Reading a minibinder interface on FlgN

The target is the flagellar biosynthesis protein FlgN, an export chaperone involved in building the bacterial flagellum. The site is largely helical, with nonpolar and aromatic side chains bordered by polar ones, and the binder is a helical miniprotein of 80 residues. All structures here are modeled complexes of target and binder, and every binding outcome is a prediction drawn from them, not a measurement.

Target sequence: MVKQYLDETNSILEKLINLTLEDIAQIQAANHKHVSKSVEDKTKLVNDFQVAKKNLDKALVELSNQGNNKGLDELLDDEDKEKLALLKQNLNTLHQKNKEYAKLALIIKNFYDNLLNAMFEQNGTNNAYGDKKTIPDSLFKINV

Starting binder sequence: SKILEENLKENPNAAQKLFMIVKSGKIDDDEEFDEMFSKEDLEVLEMLLSLSLIFAEDDEEAEEKIEKILEKVKRKLAAQ

Backbone model:
């Protein structure tokens, strides 16, 4: 079911791209509640992508094993190749938008960490409070 | 975007001034606050303080303190 898993994978990537673009726009509008809420949605979509990608890879291996030593370029039709090209394009787009989002998120996190240090350690000798209050890396790293 | 990233970085002095006045315990000194921060500084701080609440979600004490500073910045901007 290579076509089905290509469609599922591309659909999830397009949703991730759209959420990432919306998060960037909401950062520009200083809307923290929207950005915080979207982290949960993105985390679910990243998990869905990992499952869909695993199923796609399995289907490609099964197709290759059934193909009597023919290469995937002979076993895949033009529609399959079109969907694969779209998959590669979506991965590149998501990667570029994730980099943009991560730069913005890091700037804000550095401000937050320094503000916490100023508020809770009046002499500012180290960031012990910041270390006590860790935020999961998933906010910064949406790896697909 | 690249333009947004540059806007957030172009006023590092606003953030440093806030850290200094907060660390010194003088955040409630309105005369010093008014002398220290321009309108442009306050606009940058409003954006950064609002967005920093993304990271305060699990810490009511930090959230409350950040919101208090944010409300002061908003009041000072409204008086401009």
């Amino acid at each position: 079911m290579v076509k089905q898993y290509l469609d599922e994978t591309n659909s999830i990537l397009e949703k991730l791209i759209n959420l990432t673009l919306e998060d960037i726009a909401q950062i520009q509008a200083a809307n923290h509640k929207h950005v915080s809420k979207s982290v949960e949605d993105k985390t679910k979509l990243v998990n869905d992508f990992q499952v869909a990608k695993k199923n796609l890879d399995k289907a490609l291996v099964e197709l290759s094993n059934q193909g009597n030593n023919k290469g995937l370029d002979e076993l895949l039709d033009d529609e399959d190749k079109e969907k694969l090209a779209l998959l590669k394009q979506n991965l590149n787009t998501l990667h570029q938008k994730n980099k943009e989002y991560a730069k913005l998120a890091l700037i804000i996190k550095n401000f937050y960490d320094n503000l916490l240090n100023a508020m809770f350690e009046q002499n500012g000798t180290n960031n012990a409070y910041g270390d006590k209050k860790t935020i999961p890396d998933s906010l910064f790293k949406i790896n697909v | 975007s690249k333009i947004l990233e540059e806007n957030l970085k172009e006023n590092p002095n606003a953030a440093q001034k806030l850290f200094m006045i907060v660390k010194s315990g003088k955040i409630d000194d309105d005369e010093e606050f008014d002398e220290m921060f321009s309108k442009e500084d306050l606009e940058v701080l409003e954006m950064l303080l609002s967005l920093s609440l993304i990271f305060a979600e699990d810490d009511e004490e930090a959230e409350e303190k950040i919101e208090k500073i944010l409300e002061k910045v908003k009041r000072k901007l409204a008086a401009q």

On the target, one part of the site runs from I27 to S36 and another follows the helical stretch from L104 to E121, with Y129 and I135 farther along the chain. The binder's first helix lies near the target's Q28, L104 and I107, and its second near F111, L115 and A118. Its fourth helix bridges the two parts of the site, from the target's H32 to Y112, and its fifth reaches M119 and F120.

Each design makes one substitution in the template, the best binder so far, and is compared with it. The starting binder is the first template.

Design 1. D59N removes the charge from a binder loop residue that hydrogen-bonds to the target's Y129 and rests against Y129 and K133. By the model, binding is about as likely as before, and the template stays. N59 gives up those contacts and only grazes the target's Y112, while the binder's F55 loses touch with the target's F140. The loop's polar contacts seem to contribute little.

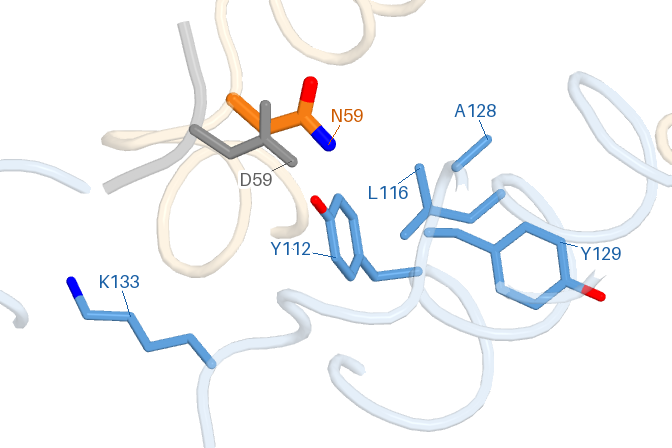
D59N near the target's Y112, Y129 and K133, with the old side chain in gray, the new one in orange and target residues in blue. The close-ups each come from a single predicted structure, whose polar contacts are dashed; only those that persist from model to model count as bonds in the text.

Design 2. K65R exchanges one long, basic side chain for another in the binder's fifth helix, where the lysine lies against the target's M119 and F120. The predicted chance of binding hardly moves, so lysine remains. R65 keeps both contacts and adds a hydrogen bond to the M119 backbone. Such a bond may merely replace one made to water.

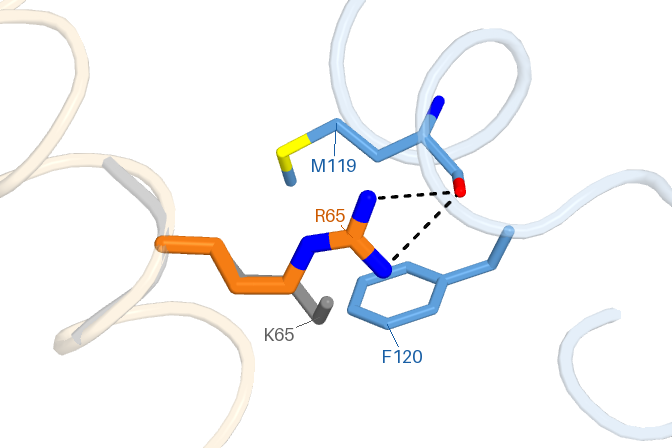
K65R beside the target's M119 and F120.

Design 3. F19H puts a smaller, more polar ring in the binder's second helix, where phenylalanine touches the target's F111, N114 and L115. The model finds this design about as likely to bind as the template, which is unchanged. H19 trades the old packing for a hydrogen bond to the target's N114 backbone and a contact with A118, and the binder's I66 loses the target's L115. The gains and losses may roughly cancel.

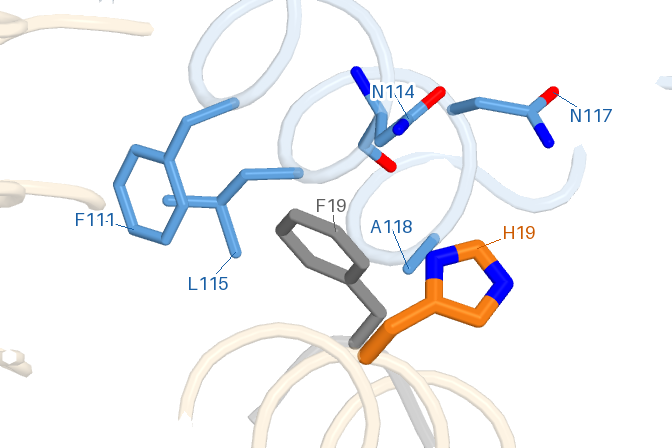
F19H among the target's F111, N114, L115 and A118.

Design 4. A62N enlarges a residue in the binder's fifth helix that only brushes the target's Y112, L116, M119 and Y129. The likelihood of binding is essentially level in the model, and alanine stays. N62 settles against the target's L116 and the binder's K23 reaches the target's E121, but the binder's F55, D59 and E61 each give up an interaction. The extra bulk appears to rearrange contacts without improving the fit.

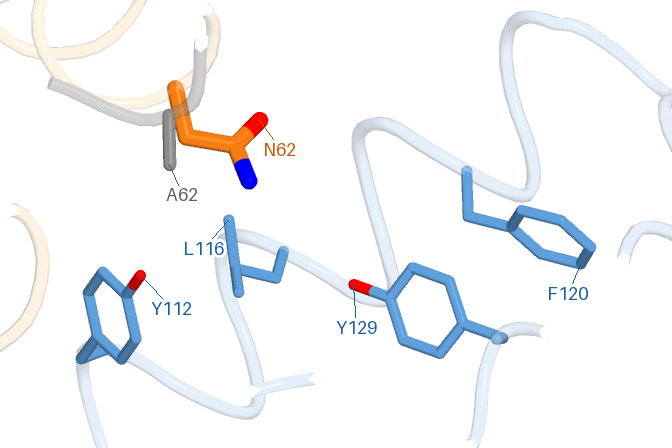
A62N with the target's Y112, L116, F120 and Y129.

Design 5. D58E lengthens an acidic residue in the binder's loop that has no lasting contact with the target. Binding is predicted to be neither more nor less likely, and the substitution is not kept. E58 finds no steady partner either, so the additional methylene probably just extends into solvent.

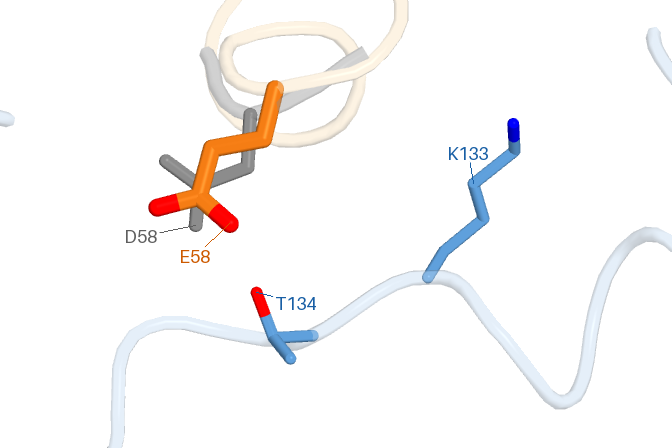
D58E near the target's K133 and T134.

Design 6. S52L replaces a small polar residue in the binder's fourth helix with a branched hydrocarbon. The serine sits against the target's F111 and Y112. By the model, this design is far less likely to bind, and it is discarded. The binder can no longer be placed reliably on the target, so there are no new contacts to interpret. Leucine might seem a natural partner for aromatic rings, but the likely problem is room: serine lets the helix approach closely, and a larger group would wedge it away.

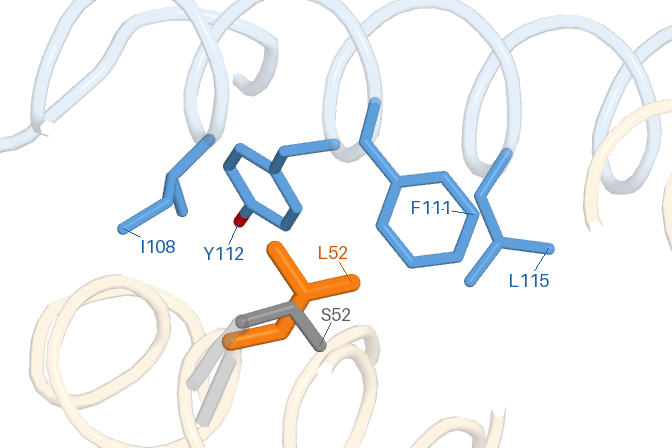
S52L among the target's I108, F111, Y112 and L115.

Design 7. E61R reverses the charge of a residue in the binder's fifth helix that leans on the target's F120. The model sees no real difference in the likelihood of binding, and the template holds. R61 touches the same ring, which suggests that this contact uses the hydrocarbon part of either side chain and is indifferent to the charge at its tip.

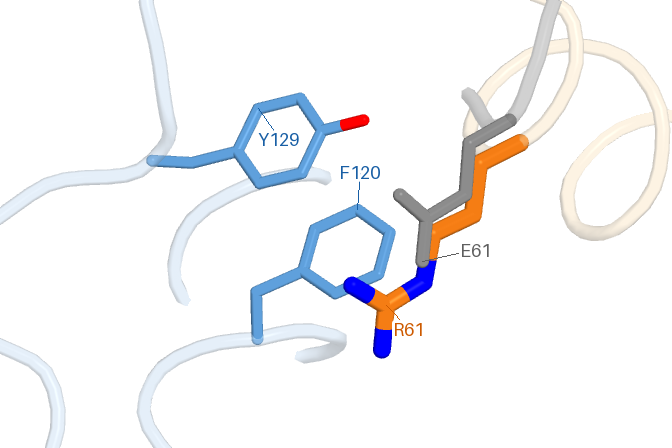
E61R near the target's F120 and Y129.

Design 8. N13Y introduces an aromatic ring in the binder's second helix, at a position with no steady target contact. The design is more likely to bind, by the model, and becomes the template. Y13 makes no steady contact either, and the differences appear mainly at the binder's N terminus. There I3 now touches the target's Q28 and the L4 backbone hydrogen-bonds to it, while L4 leaves the target's L104 and E5 leaves K103. The binder's I66 also loses the target's L115. Tyrosine may act indirectly, by altering how the first helix sits, though the contacts do not establish this.

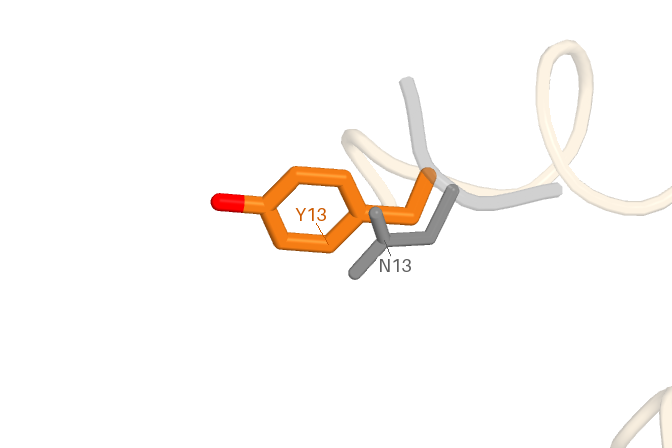
N13Y, with no target residue close enough to be drawn.

Design 9. K65R is now made in the template carrying Y13, where the binder's lysine still rests on the target's M119 and F120. Once more the modeled likelihood of binding is about the same, and lysine is retained. Arginine again keeps that packing and bonds to the M119 backbone. In both backgrounds, then, a plausible extra hydrogen bond brings no clear predicted benefit.

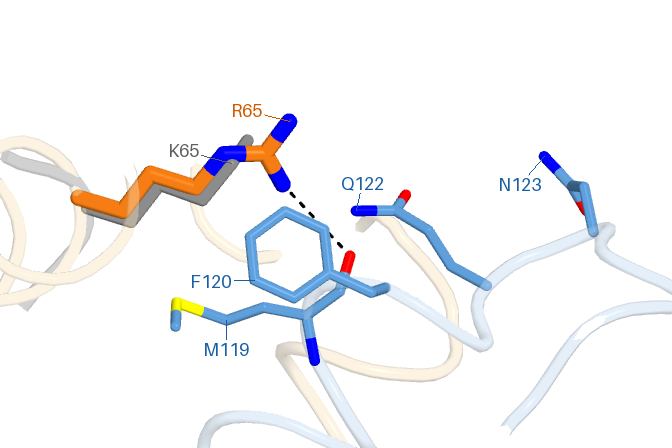
K65R with the target's M119, F120, Q122 and N123.

Design 10. I3T swaps a nonpolar side chain for a smaller one bearing a hydroxyl, in the binder's N-terminal loop, where isoleucine touches the target's Q28. The model makes binding more likely, and this design takes over as the template, carrying both T3 and Y13. Threonine still touches Q28, but its neighbors shift. The binder's L4 gains the target's I108 while giving up its packing and backbone-to-backbone bond with Q28, and E5 loses a backbone bond to Q28. The binder's M47 now reaches Q28, and I66 regains the target's L115. Threonine plausibly suits the polar glutamine better and lets L4 settle onto the nonpolar surface nearby.

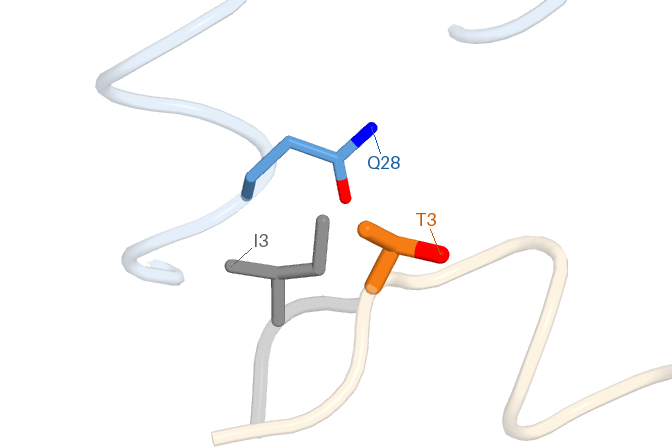
I3T beside the target's Q28.

Design 11. V22L adds a carbon to a residue in the binder's second helix that contacts the target's A118 and M119. Binding comes out about equally likely in the model, so valine stays. L22 keeps A118 but loses M119, while the binder's F19, L49 and I66 pick up the target's A118, L115 and M119, respectively. This patch seems able to share its nonpolar packing among neighbors in more than one way.

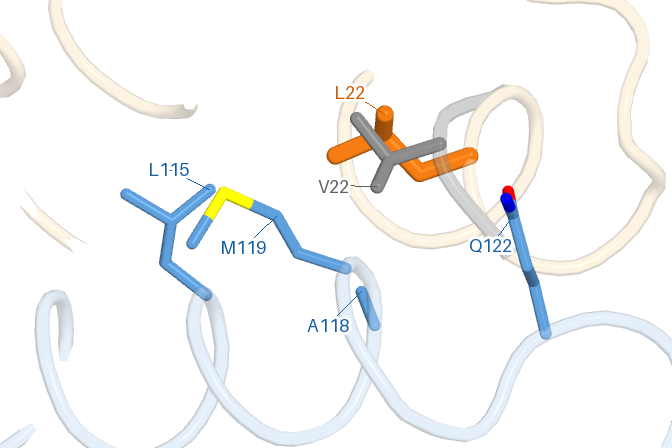
V22L near the target's L115, A118 and M119.

Design 12. L4Y places a large, hydroxyl-bearing ring in the binder's first helix. The leucine fits against the target's L104 and I108, and its backbone hydrogen-bonds to Q28. The predicted likelihood of binding falls sharply, and the template is kept. Y4 lies instead against the target's I27 and Q28, bonding to the I27 backbone. The binder's T3 loses Q28, and E5 loses both Q28 and L104. The ring probably cannot occupy the leucine's place and displaces the N terminus, a cost that the new hydrogen bond does not repay.

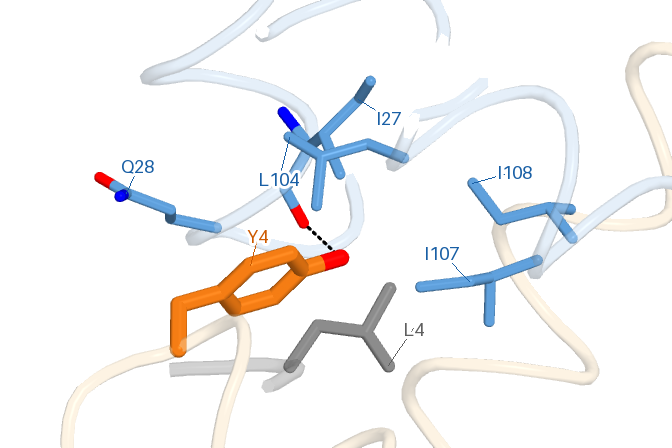
L4Y among the target's I27, Q28, L104 and I108.

Design 13. E61F returns to the binder glutamate beside the target's F120, this time with an uncharged aromatic ring. By the model, the design is no more or less likely to bind, and it is set aside. F61 touches the target's Y129 instead, while the binder's K65 loses the target's F120 and I66 loses L115. With acidic, basic and aromatic residues faring alike, position 61 looks like a permissive edge of the interface.

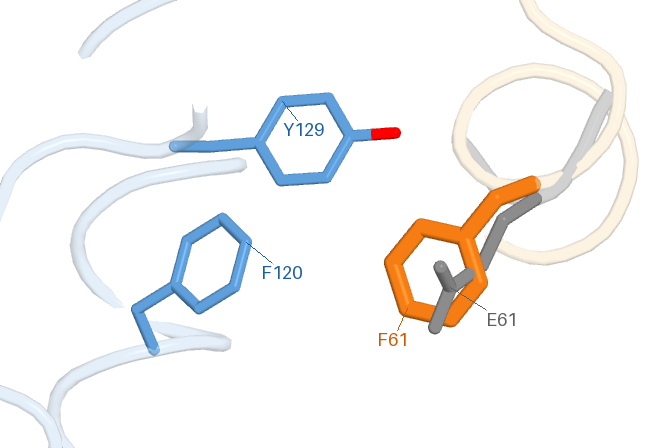
E61F near the target's F120 and Y129.

Design 14. A56V adds branching to a residue in the binder's fourth helix that lies against the target's Y112. The model leaves the chance of binding much where it was, and alanine is retained. Valine keeps the Y112 contact, and the binder's D59 gains a salt bridge to the target's K133. There is apparently room for modest growth here, and contacts from the loop again seem to count for little.

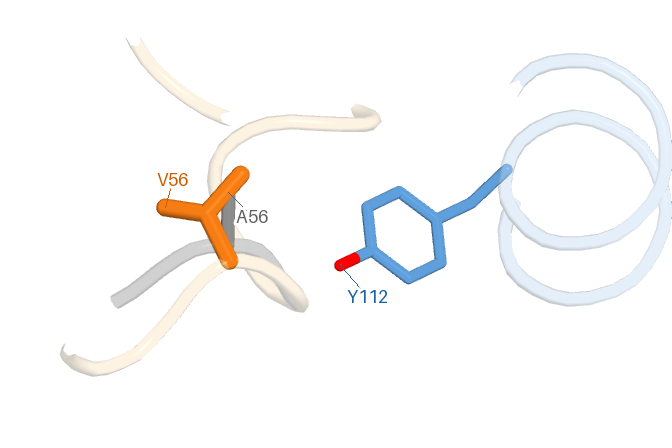
A56V beside the target's Y112.

Design 15. I66M replaces a branched side chain with a flexible, unbranched one in the binder's fifth helix, against the target's Y112 and L115. This design is less likely to bind in the model and is dropped. M66 keeps Y112 but exchanges L115 for M119. Farther off, the binder's E5 gains a salt bridge to the target's K103, and M47 loses Q28. Isoleucine's compact shape may seat the helix better, but losing L115 is not a sufficient explanation, since other designs lose that contact without penalty.

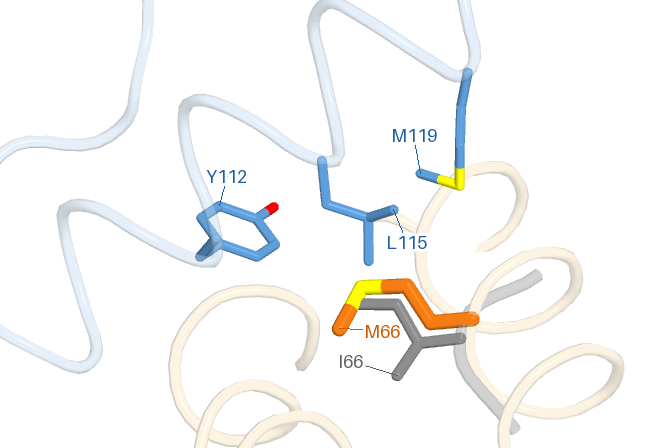
I66M among the target's Y112, L115 and M119.

Design 16. E5W puts a bulky indole in the binder's first helix, where glutamate hydrogen-bonds to the target's Q28 and touches L104. Binding becomes less likely, by the model, so glutamate stays. W5 contacts the target's L104 and I107 and bonds to Q28 through its backbone. However, the binder's L4 loses the target's I108, M47 moves from Q28 to A30, and I66 loses L115. These are the contacts that arrived with T3, so tryptophan may win its own packing by unsettling its neighbors.

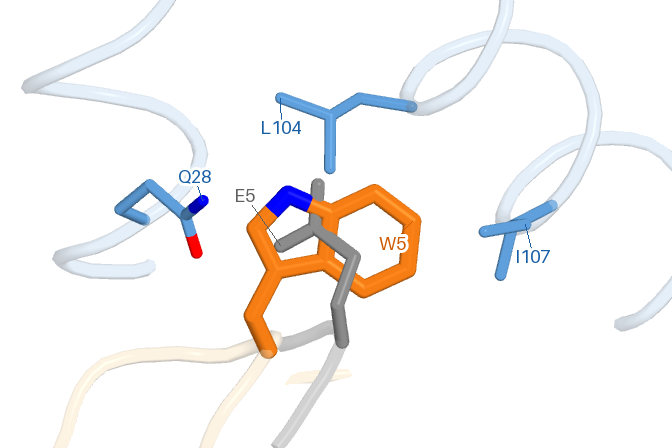
W5, from the E5W substitution, with the target's Q28, L104 and I107.

Design 17. L8F changes a leucine in the binder's first helix, resting on the target's I107, to an aromatic residue. The model judges the design less likely to bind, and the template stands. F8 still touches I107 but gains no other partner, while the binder's E5 loses the target's L104 and M47 loses Q28. As at positions 4 and 5, a ring seems to disturb how this helix lies.

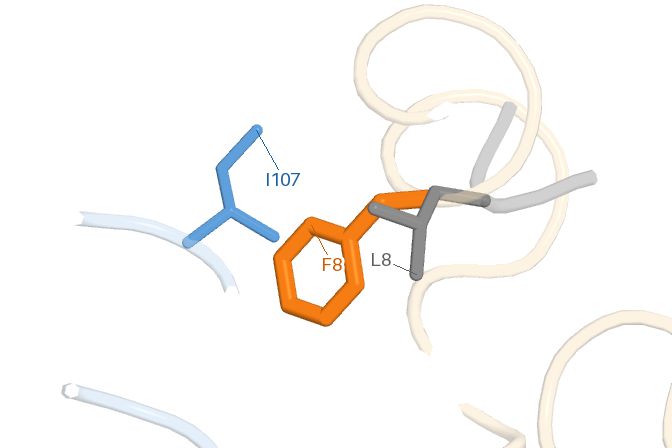
L8F beside the target's I107.

Design 18. F19Y adds a hydroxyl to the binder ring that contacts the target's F111, N114 and L115. The predicted likelihood of binding is little changed, and phenylalanine remains. Y19 preserves those contacts, although the binder's E61 and K65 lose the target's F120 and I66 loses L115. Taken with the histidine result, this suggests that position 19 accepts rings of differing polarity.

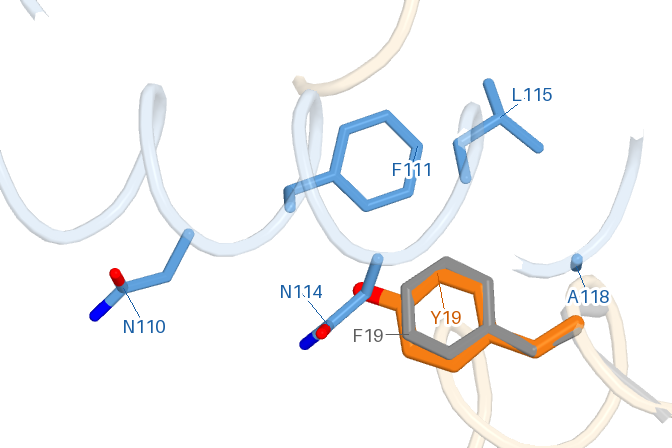
F19Y near the target's F111, N114, L115 and A118.

Design 19. L45W greatly enlarges a residue in the binder's fourth helix that only skims the target's F111. Binding is about as likely as for the template, by the model, and the substitution is not adopted. W45 makes no lasting target contact, and the binder's L8 loses the target's I107. The indole presumably lies away from the interface, where its size adds nothing.

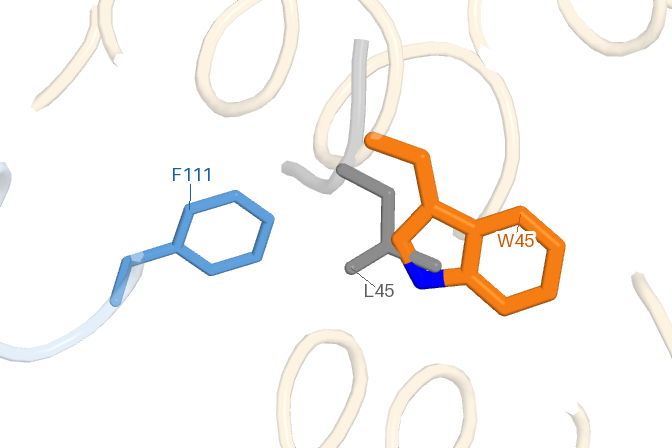
L45W near the target's F111.

The best binder overall is design 10, which carries I3T and N13Y and is predicted to be far more likely to bind than the starting binder.

Final binder sequence: SKTLEENLKENPYAAQKLFMIVKSGKIDDDEEFDEMFSKEDLEVLEMLLSLSLIFAEDDEEAEEKIEKILEKVKRKLAAQ

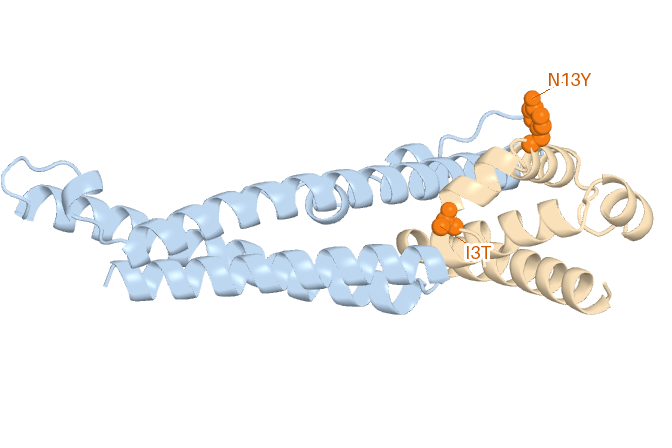
The whole final complex, with the target in pale blue, the binder in pale orange and the side chains that differ from the start as orange spheres.

What the predictions favor on FlgN is close, mostly nonpolar packing around the target's F111 and Y112. In the confidently modeled final complex, the binder's A15, L18, F19, L48 and L49 gather around F111. Its L51, I54 and F55 extend the interface across the target's I27, V35, I108 and Y112, with backbone hydrogen bonds involving the binder's S50 and F55. Most of these positions were never varied, so their importance is inferred from the structure. The clearest preferences in this region are a small residue at binder position 52, where leucine is strongly disfavored, and isoleucine over methionine at 66.

At the binder's N terminus, the predictions favor threonine at 3 and glutamate at 5 beside the target's Q28, and leucines at 4 and 8 against the target's L104, I107 and I108. They argue against the aromatic replacements at 4, 5 and 8, above all tyrosine at 4. Tyrosine at binder position 13 is favored without a steady target contact of its own. Binder positions 19, 22, 45, 56, 58, 59, 61, 62 and 65 tolerate the substitutions tried but gain nothing clear from them. Throughout, a side chain that lets its neighbors stay seated is a better prospect in the model than one that simply adds bulk or another hydrogen bond.